Biochemist: The target is a bacterial SRPBCC family protein: MKTFDVQSVSIDKAAAAVFDFVSKPANLPKWTNAFERADDETADLVTPNGVAPIKLNTVTDADRGTVDWYMTFPDGSEGVSFSRVTPNGDNGAVYSFVLMAPPVPLEALEGTLSAQMELLANELISLKGQLEA

The starting nanobody, numbered sequentially like the target, is: QVQLQESGGGLVQPGGSLRLSCAASGFTGNVLVQSWVRQAPGEGREWVSAIYLKRDFAYYADSVKGRFTIARDNVKNTLYLLMDSLKSDDTAVYYCARGTYDDEEETKSLIWGQGTQVTVSS

Predicted complex (target, then binder):
């Protein structure tokens, strides 16, 4: 059973501009389907079972290009996602995203992670489109 | 008053097709996600398909991928599930659901329909 997924997208935009965009929680709703609202402390996460209010801690390192999210769900369980913006020439970047298995019962894990993988693929395409427009 | 009403279920042979409908009335606030969930006899509810309204993005559980299609008609305020190549394992009560959020009330709601029975049997 898969417990993680790694996806990436190439973006025809300088790494610094990509980092500046993805490192701001308020931008999450602009490119993701999963977040309806986000700020420095909280977010509203959209799931097939409705909207879940979560605590959100966004940890960034501009020198390394990393943007990591630590989430606390209403039941107290925790989730993480890791990402990195890597330069790809003067006007390009590769954005990589590590999706970790959600904190759900084992019998629901495969279906829940599979859905999140499809969402992430679409979200990365949306991110590319927005930054290149 | 907020209501979801499913229809289109029935008895069908393996390999057959059905189209489920979910008509919605009385909604206020922002609809963020619409989904189909099923419950087989003696089992818990299993997520089937969802559509995120922000970018009209649809996705599916692995067990139905390639066979089921979720769609919506905004004019009729109706959610559909087109089911093809049905198998006995698809026998279940199918429910539609909506996740909404009202910014002014700061309330989150998950609204369910009453369900429609799909039976796949030879």
């Amino acid at each position: 059973m898969k417990t993680f997924d790694v996806q990436s997208v190439s973006i025809d935009k300088a790494a610094a501009a990509v980092f500046d965009f993805v490192s701001k929680p308020a931008n999450l709703p602009k490119w993701t389907n999963a977040f309806e609202r986000a700020d420095d402390e909280t977010a509203d996460l959209v799931t097939p079972n409705g909207v879940a209010p979560i605590k959100l801690n966004t940890v960034t390192d501009a020198d390394r290009g990393t943007v990591d999210w630590y989430m606390t769900f209403p039941d107290g369980s925790e989730g993480v996602s890791f990402s990195r913006v890597t330069p790809n020439g003067d006007n390009g970047a590769v954005y990589s995203f590590v999706l970790m298995a959600p904190p759900v019962p084992l019998e629901a894990l495969e279906g829940t992670l599979s859905a999140q993988m499809e969402l992430l693929a679409n979200e990365l395409i949306s991110l590319k489109g927005q930054l290149e427009a | 008053q907020v209501q979801l009403q499913e229809s289109g279920g029935g008895l069908v042979q393996p390999g057959g097709s059905l189209r489920l409908s979910c008509a919605a009335s009385g909604f206020t606030g922002n609809v963020l996600v619409q989904s189909w969930v099923r419950q087989a006899p003696g089992e818990g509810r299993e997520w089937v398909s969802a559509i995120y309204l922000k970018r009209d993005f649809a996705y599916y559980a692995d067990s139905v991928k390639g066979r089921f299609t979720i769609a919506r008609d905004n004019v009729k305020n109706t959610l559909y599930l087109l089911m093809d190549s049905l198998k006995s394992d698809d026998t279940a009560v199918y429910y539609c659901a909506r996740g909404t959020y009202d910014d002014e009330e700061e309330t989150k709601s998950l609204i369910w329909g009453q369900g429609t029975q799909v039976t796949v049997s030879s």

Structural biologist: All the structures and mutation effects here are computed predictions, not measurements.

Biochemist: Rank the nanobody mutant Y52F/F57Y against the starting template. Which binds more strongly?

Structural biologist: The template, by a wide predicted margin. Its CDR2 residue Y52 hydrogen-bonds to the backbone of target V46, while F57 rests on the target helix at E118, L119 and N122. The mutant has no reliable pose. Removing one hydroxyl may cost that bond, and adding the other may crowd the helix, but the effects can't be separated.

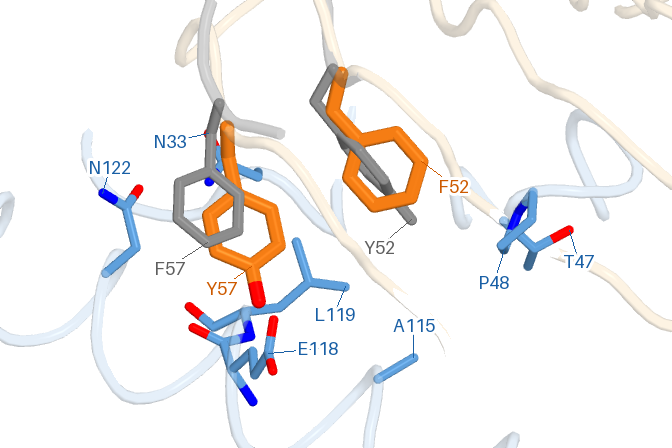
Y52F/F57Y laid onto the template's pose, with old side chains gray, new ones orange and target residues blue, including N33, P48, E118, L119 and N122. Each close-up shows one of several predicted models, with close polar atoms joined by dashes; some don't hold up in repeat predictions, and the text doesn't count them.

Biochemist: If we make F57S, do we lose affinity?

Structural biologist: Yes, predicted affinity falls sharply, and the nanobody's placement becomes uncertain. Serine is probably too small and polar to cover the helix around target L119 as the phenyl ring does.

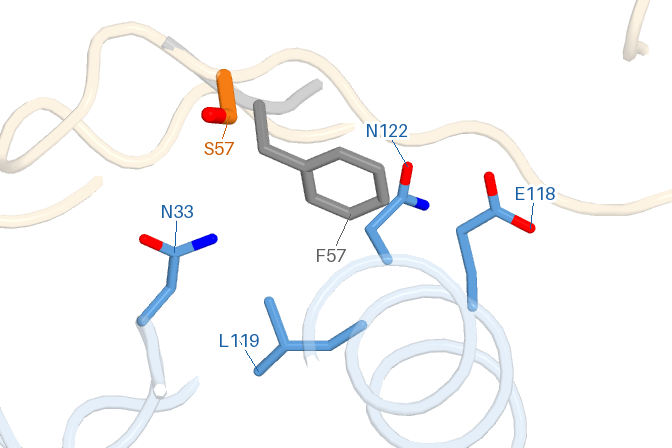
F57S with target N33, E118, L119 and N122.

Biochemist: Does binding rise after K54G?

Structural biologist: No, it is predicted to fall steeply. The binder's K54 hydrogen-bonds to the target backbone at P29, T32 and F35, a natural use for an amino group on a long arm. Glycine has no side chain to reach there, which may be why no convincing complex emerges.

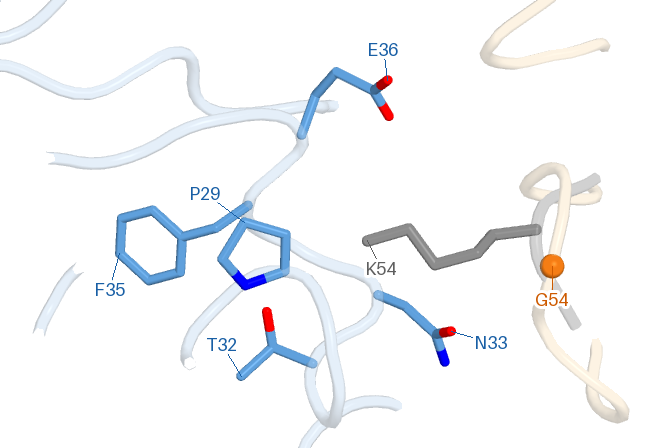
K54G laid onto the template's pose, near target P29, T32 and F35.

Biochemist: How would L32N change the interaction?

Structural biologist: It is expected to weaken it greatly. L32, in CDR1, lies against target strand residues E36 and V46, and with asparagine the binding mode is unresolved. The two side chains are similar in size, so the likely problem is a polar amide facing the nonpolar valine.

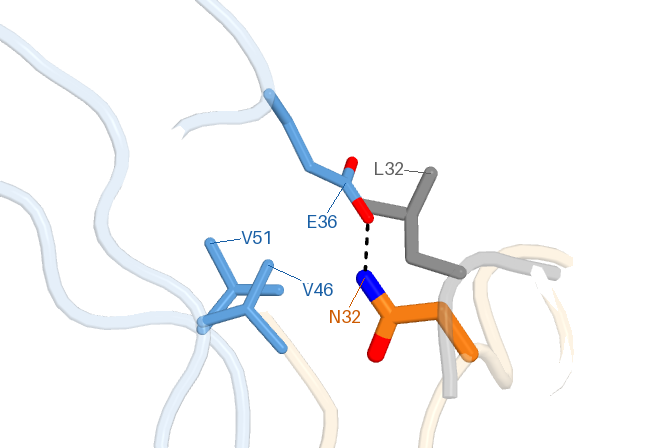
L32N with target E36, V46 and V51.

Biochemist: Would Y52T be a step backward?

Structural biologist: Yes, modelled binding worsens severely, with no dependable pose. Besides making its backbone hydrogen bond, the binder's Y52 touches target N33, V46 and L119. Threonine has a hydroxyl too, but presumably lacks the reach and breadth to span those residues.

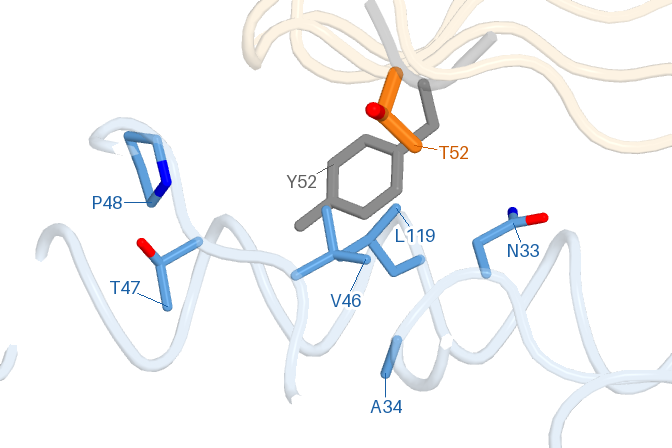
Y52T with target N33, V46, P48 and L119.

Biochemist: Is R55I better, worse or a tie?

Structural biologist: Much worse, in the prediction. R55, in CDR2, lies against target W31 and hydrogen-bonds to N33, S126 and the backbone of K30 and T32. The mutant can't be placed with confidence, plausibly because an isoleucine side chain can supply none of those bonds.

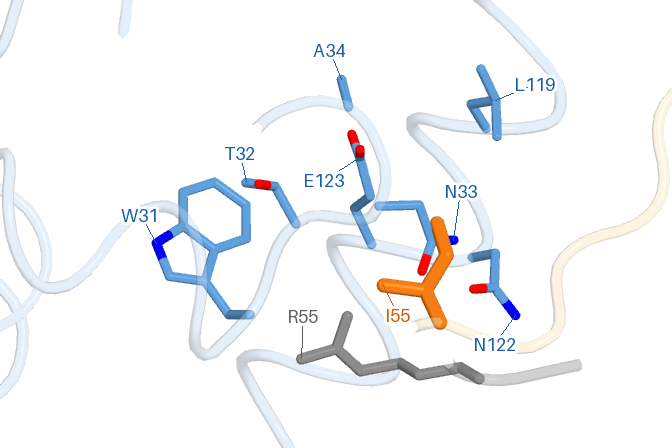
R55I laid onto the template's pose, near target W31, T32, N33 and N122.

Biochemist: Which binds more strongly, S35R or the template?

Structural biologist: The template is predicted to be far stronger. Its small S35, in CDR1, hydrogen-bonds to the backbone of P48 in a target loop. Arginine may be too bulky for such a close approach, though there is no trustworthy mutant pose to show a clash.

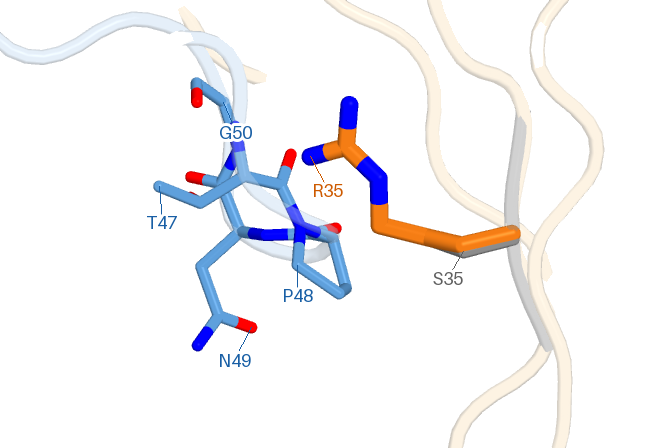
S35R laid onto the template's pose, beside target T47, P48, N49 and G50.

Biochemist: Does Y52K cost us affinity?

Structural biologist: Yes, computed affinity drops heavily, and the complex is poorly defined. Lysine has length, but it probably can't replace a flat ring against target V46 and L119, and it brings a charge to those nonpolar neighbors.

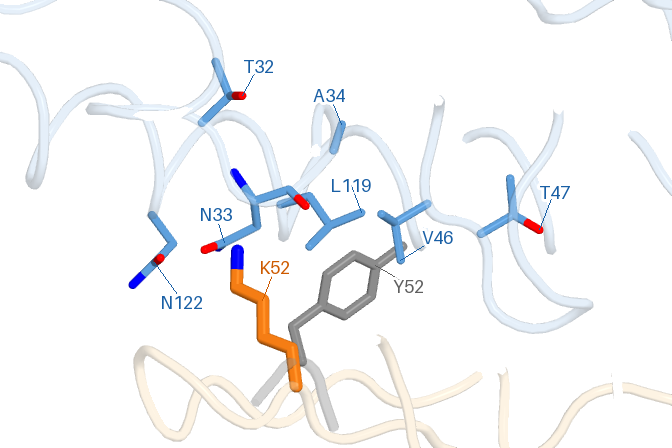
Y52K laid onto the template's pose, near target N33, V46 and L119.

Biochemist: Tell me whether binding rises after Y52V.

Structural biologist: No, predicted binding falls a long way, again without a settled pose. Valine is nonpolar, but short and unable to hydrogen-bond through its side chain. Hydrophobicity alone seems insufficient between target N33, V46 and L119.

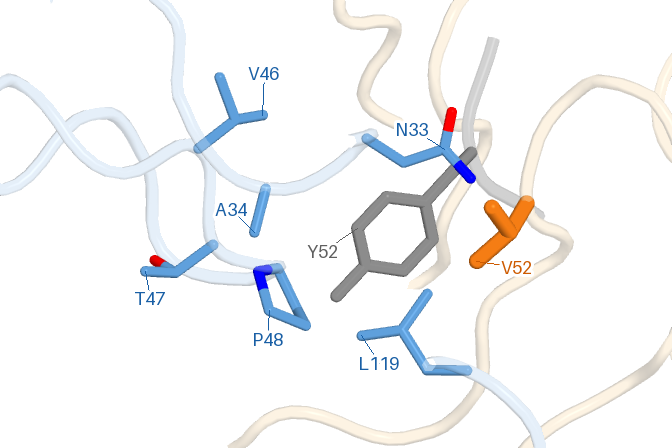
Y52V with target N33, V46, P48 and L119.

Biochemist: What would N30R do to the interaction?

Structural biologist: It is predicted to strengthen it. N30, in CDR1, has no consistent target contact, whereas arginine forms a salt bridge with target E36. That charge pairing apparently outweighs a lost contact between binder Y59 and target L119. This mutant becomes the template.

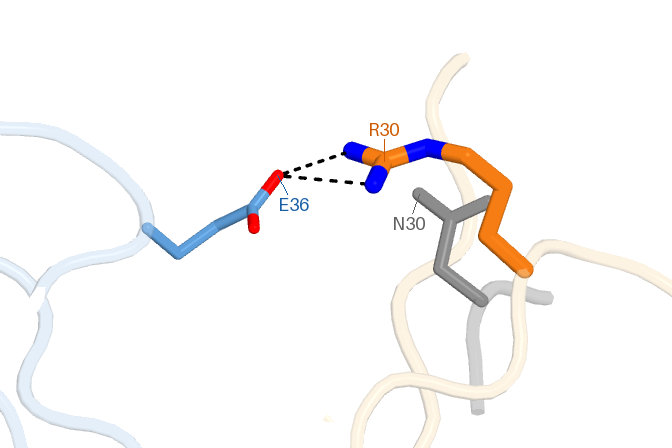
N30R with target E36.

Biochemist: Would K108Y set this binder back?

Structural biologist: No, it is a large predicted step forward. K108, in CDR3, touches target D44 and V51 and forms a salt bridge with D44. Tyrosine keeps both neighbors, swaps the bridge for a hydrogen bond and also lies against E36. Elsewhere, binder Y52 gains contact with target A34, and binder L110 with target G50. A broad ring with a polar tip seems to suit this strand surface better than a flexible charged chain. The template now carries N30R/K108Y.

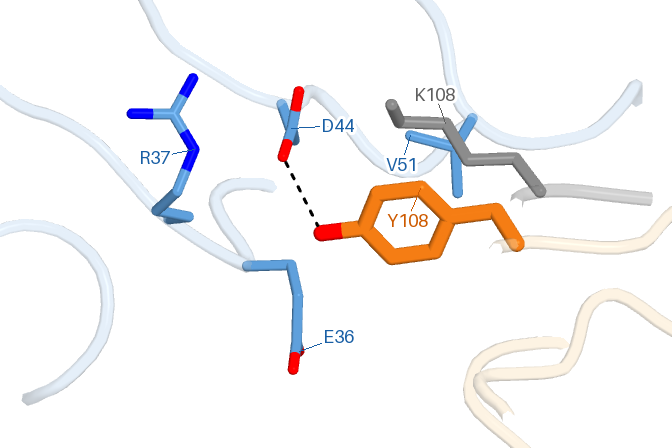
K108Y with target E36, R37, D44 and V51.

Biochemist: How would you tag L32T: better, worse or tie?

Structural biologist: Worse, by a large computed margin. In this template, L32 rests on target V46. The mutant's pose is uncertain, but the shorter, more polar threonine probably fails to maintain that contact.

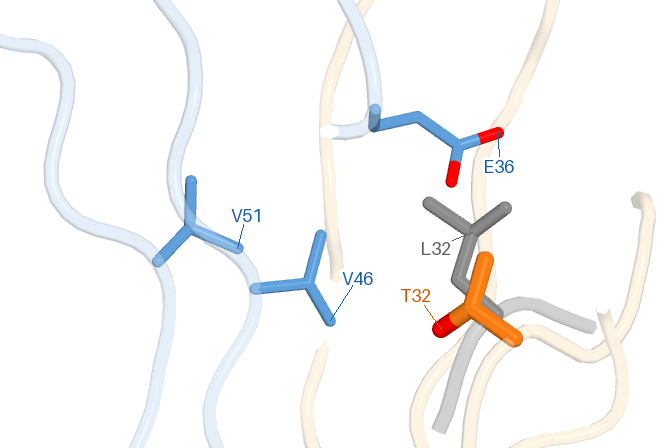
L32T with target E36, V46 and V51.

Biochemist: Rank K54R/T100V against the template.

Structural biologist: The template is expected to bind much more strongly. Its K54 still bonds to the backbone of target P29, T32 and F35, while T100, in CDR3, has no regular partner on the target. The mutant has no clear binding mode. Arginine's wider head may not fit the lysine site, or valine may disturb CDR3; neither mutation is tested alone.

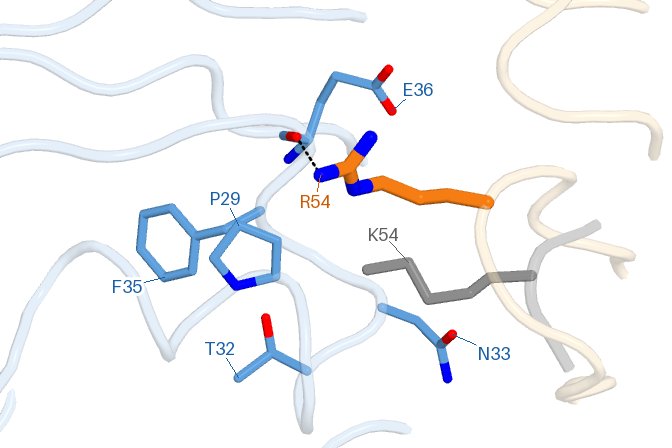
K54R with target P29, T32, N33 and F35.

Biochemist: If we make L32Y, is affinity lost?

Structural biologist: Yes, the predicted loss is large, and no pose stands out as credible. Tyrosine may be too big for leucine's place against target V46. Together with the asparagine and threonine mutants, this suggests that both shape and nonpolar character matter.

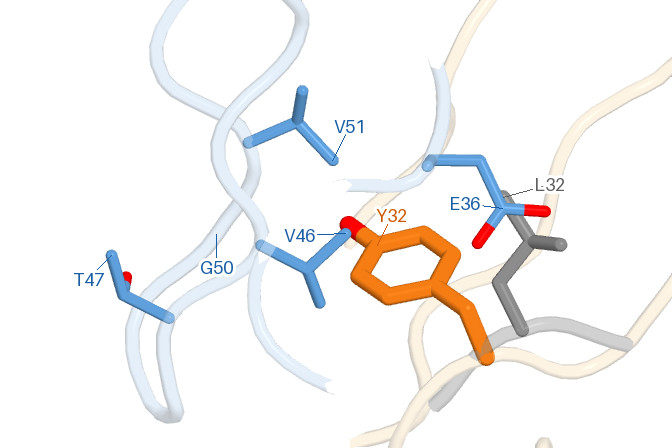
L32Y with target E36, V46, G50 and V51.

Biochemist: Does binding go up with R30F?

Structural biologist: No, modelled binding goes far down. Phenylalanine can't form the salt bridge to target E36, and likely makes a poor neighbor for a carboxylate. Still, the starting N30 supports a defined complex without that bridge and this mutant doesn't, so the lost contact is only a partial explanation.

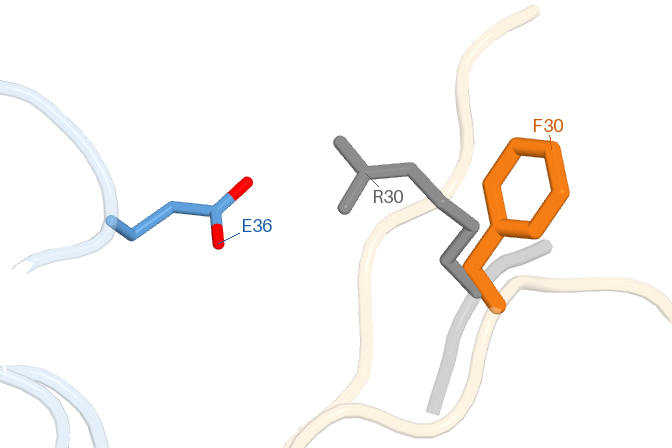
R30F laid onto the template's pose, with target E36.

Biochemist: How would G99L/Y101R affect the interaction?

Structural biologist: It would strengthen it, according to the prediction. Neither original CDR3 residue contacts the target steadily. Now L99 sits against target G50 and V51, and R101 lies against target E36 and forms a salt bridge with it. Added nonpolar contact, charge pairing or both could account for the gain.

There are trade-offs. Binder V33 shifts from target V46 to P48, binder S35 loses its hydrogen bond and contact with P48, and binder D103 comes near the similarly charged target E36. Both mutations join the template.

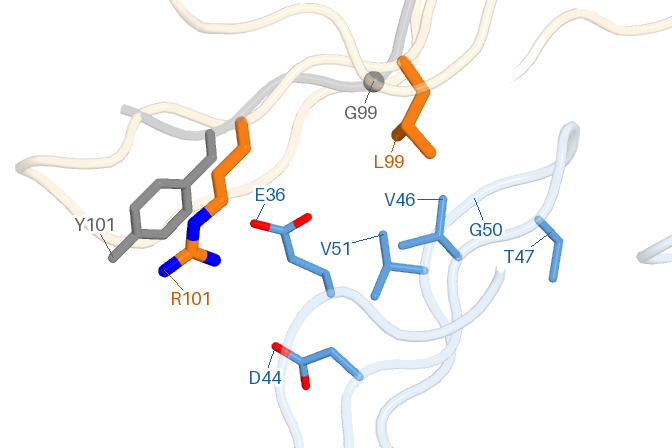
G99L/Y101R with target E36, D44, V46, G50 and V51.

Biochemist: Would L32P be a step backward?

Structural biologist: Yes, predicted binding becomes far worse. Where leucine rests on target V46, proline only grazes V46 and E36. Binder W47 also trades target A115 for N49, and binder Y52 loses target L119. Binder R55 loses its bond to the target T32 backbone, while gaining packing and a backbone hydrogen bond with N33. Proline's constrained ring may reshape CDR1 and shift how the nanobody sits.

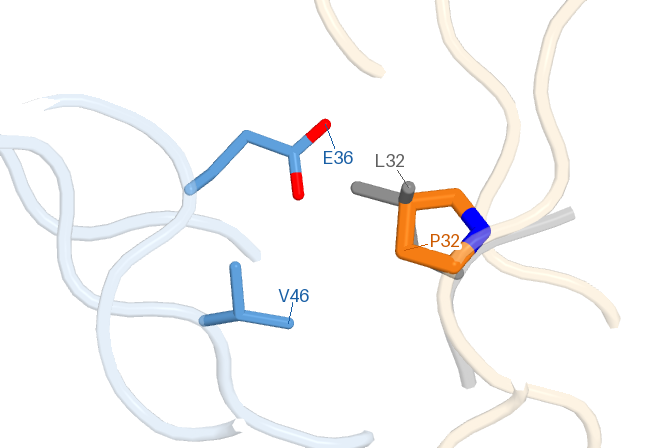
L32P with target E36 and V46.

Biochemist: Which design ranks highest overall?

Structural biologist: The one carrying N30R/G99L/Y101R/K108Y, which has a confidently modelled interface and is predicted to bind far better than the start.

Its sequence is: QVQLQESGGGLVQPGGSLRLSCAASGFTGRVLVQSWVRQAPGEGREWVSAIYLKRDFAYYADSVKGRFTIARDNVKNTLYLLMDSLKSDDTAVYYCARLTRDDEEETYSLIWGQGTQVTVSS

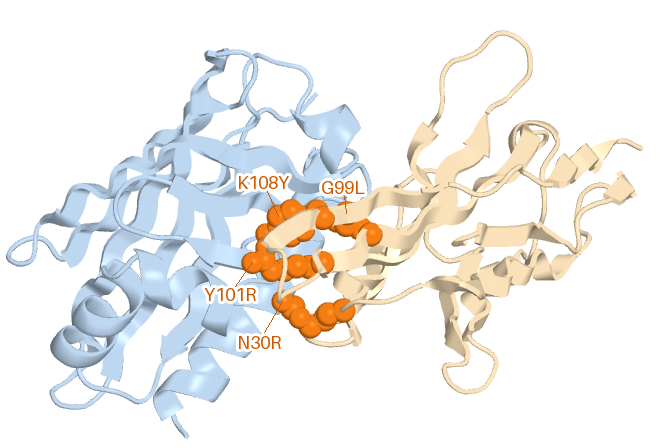
The whole final complex, with the target pale blue, the binder pale orange and side chains that differ from the start as orange spheres.

Biochemist: So what does this target want from a binder?

Structural biologist: The predictions favor keeping CDR2 intact: tyrosine at 52 against target N33, V46 and L119, phenylalanine at 57 on the neighboring helix, and lysine at 54 and arginine at 55 donating hydrogen bonds to the target backbone between P29 and F35. In CDR1, leucine at 32 suits target V46 better than any replacement tried.

Around that core, they favor arginine at binder position 30 facing target E36, tyrosine at 108 across target E36, D44 and V51, and leucine at 99 with arginine at 101, which are supported only as a pair. Framework residues W47, D62 and K65 also touch the target, though no mutant tests them.

They argue against removing the binder's rings at 52 and 57, stripping the hydrogen-bond donors from 54 and 55, or placing a polar residue, tyrosine or proline at 32. They also disfavor a bulky arginine at 35 beside the target's P48 loop, and a phenylalanine at 30, where target E36 appears to prefer a positive charge.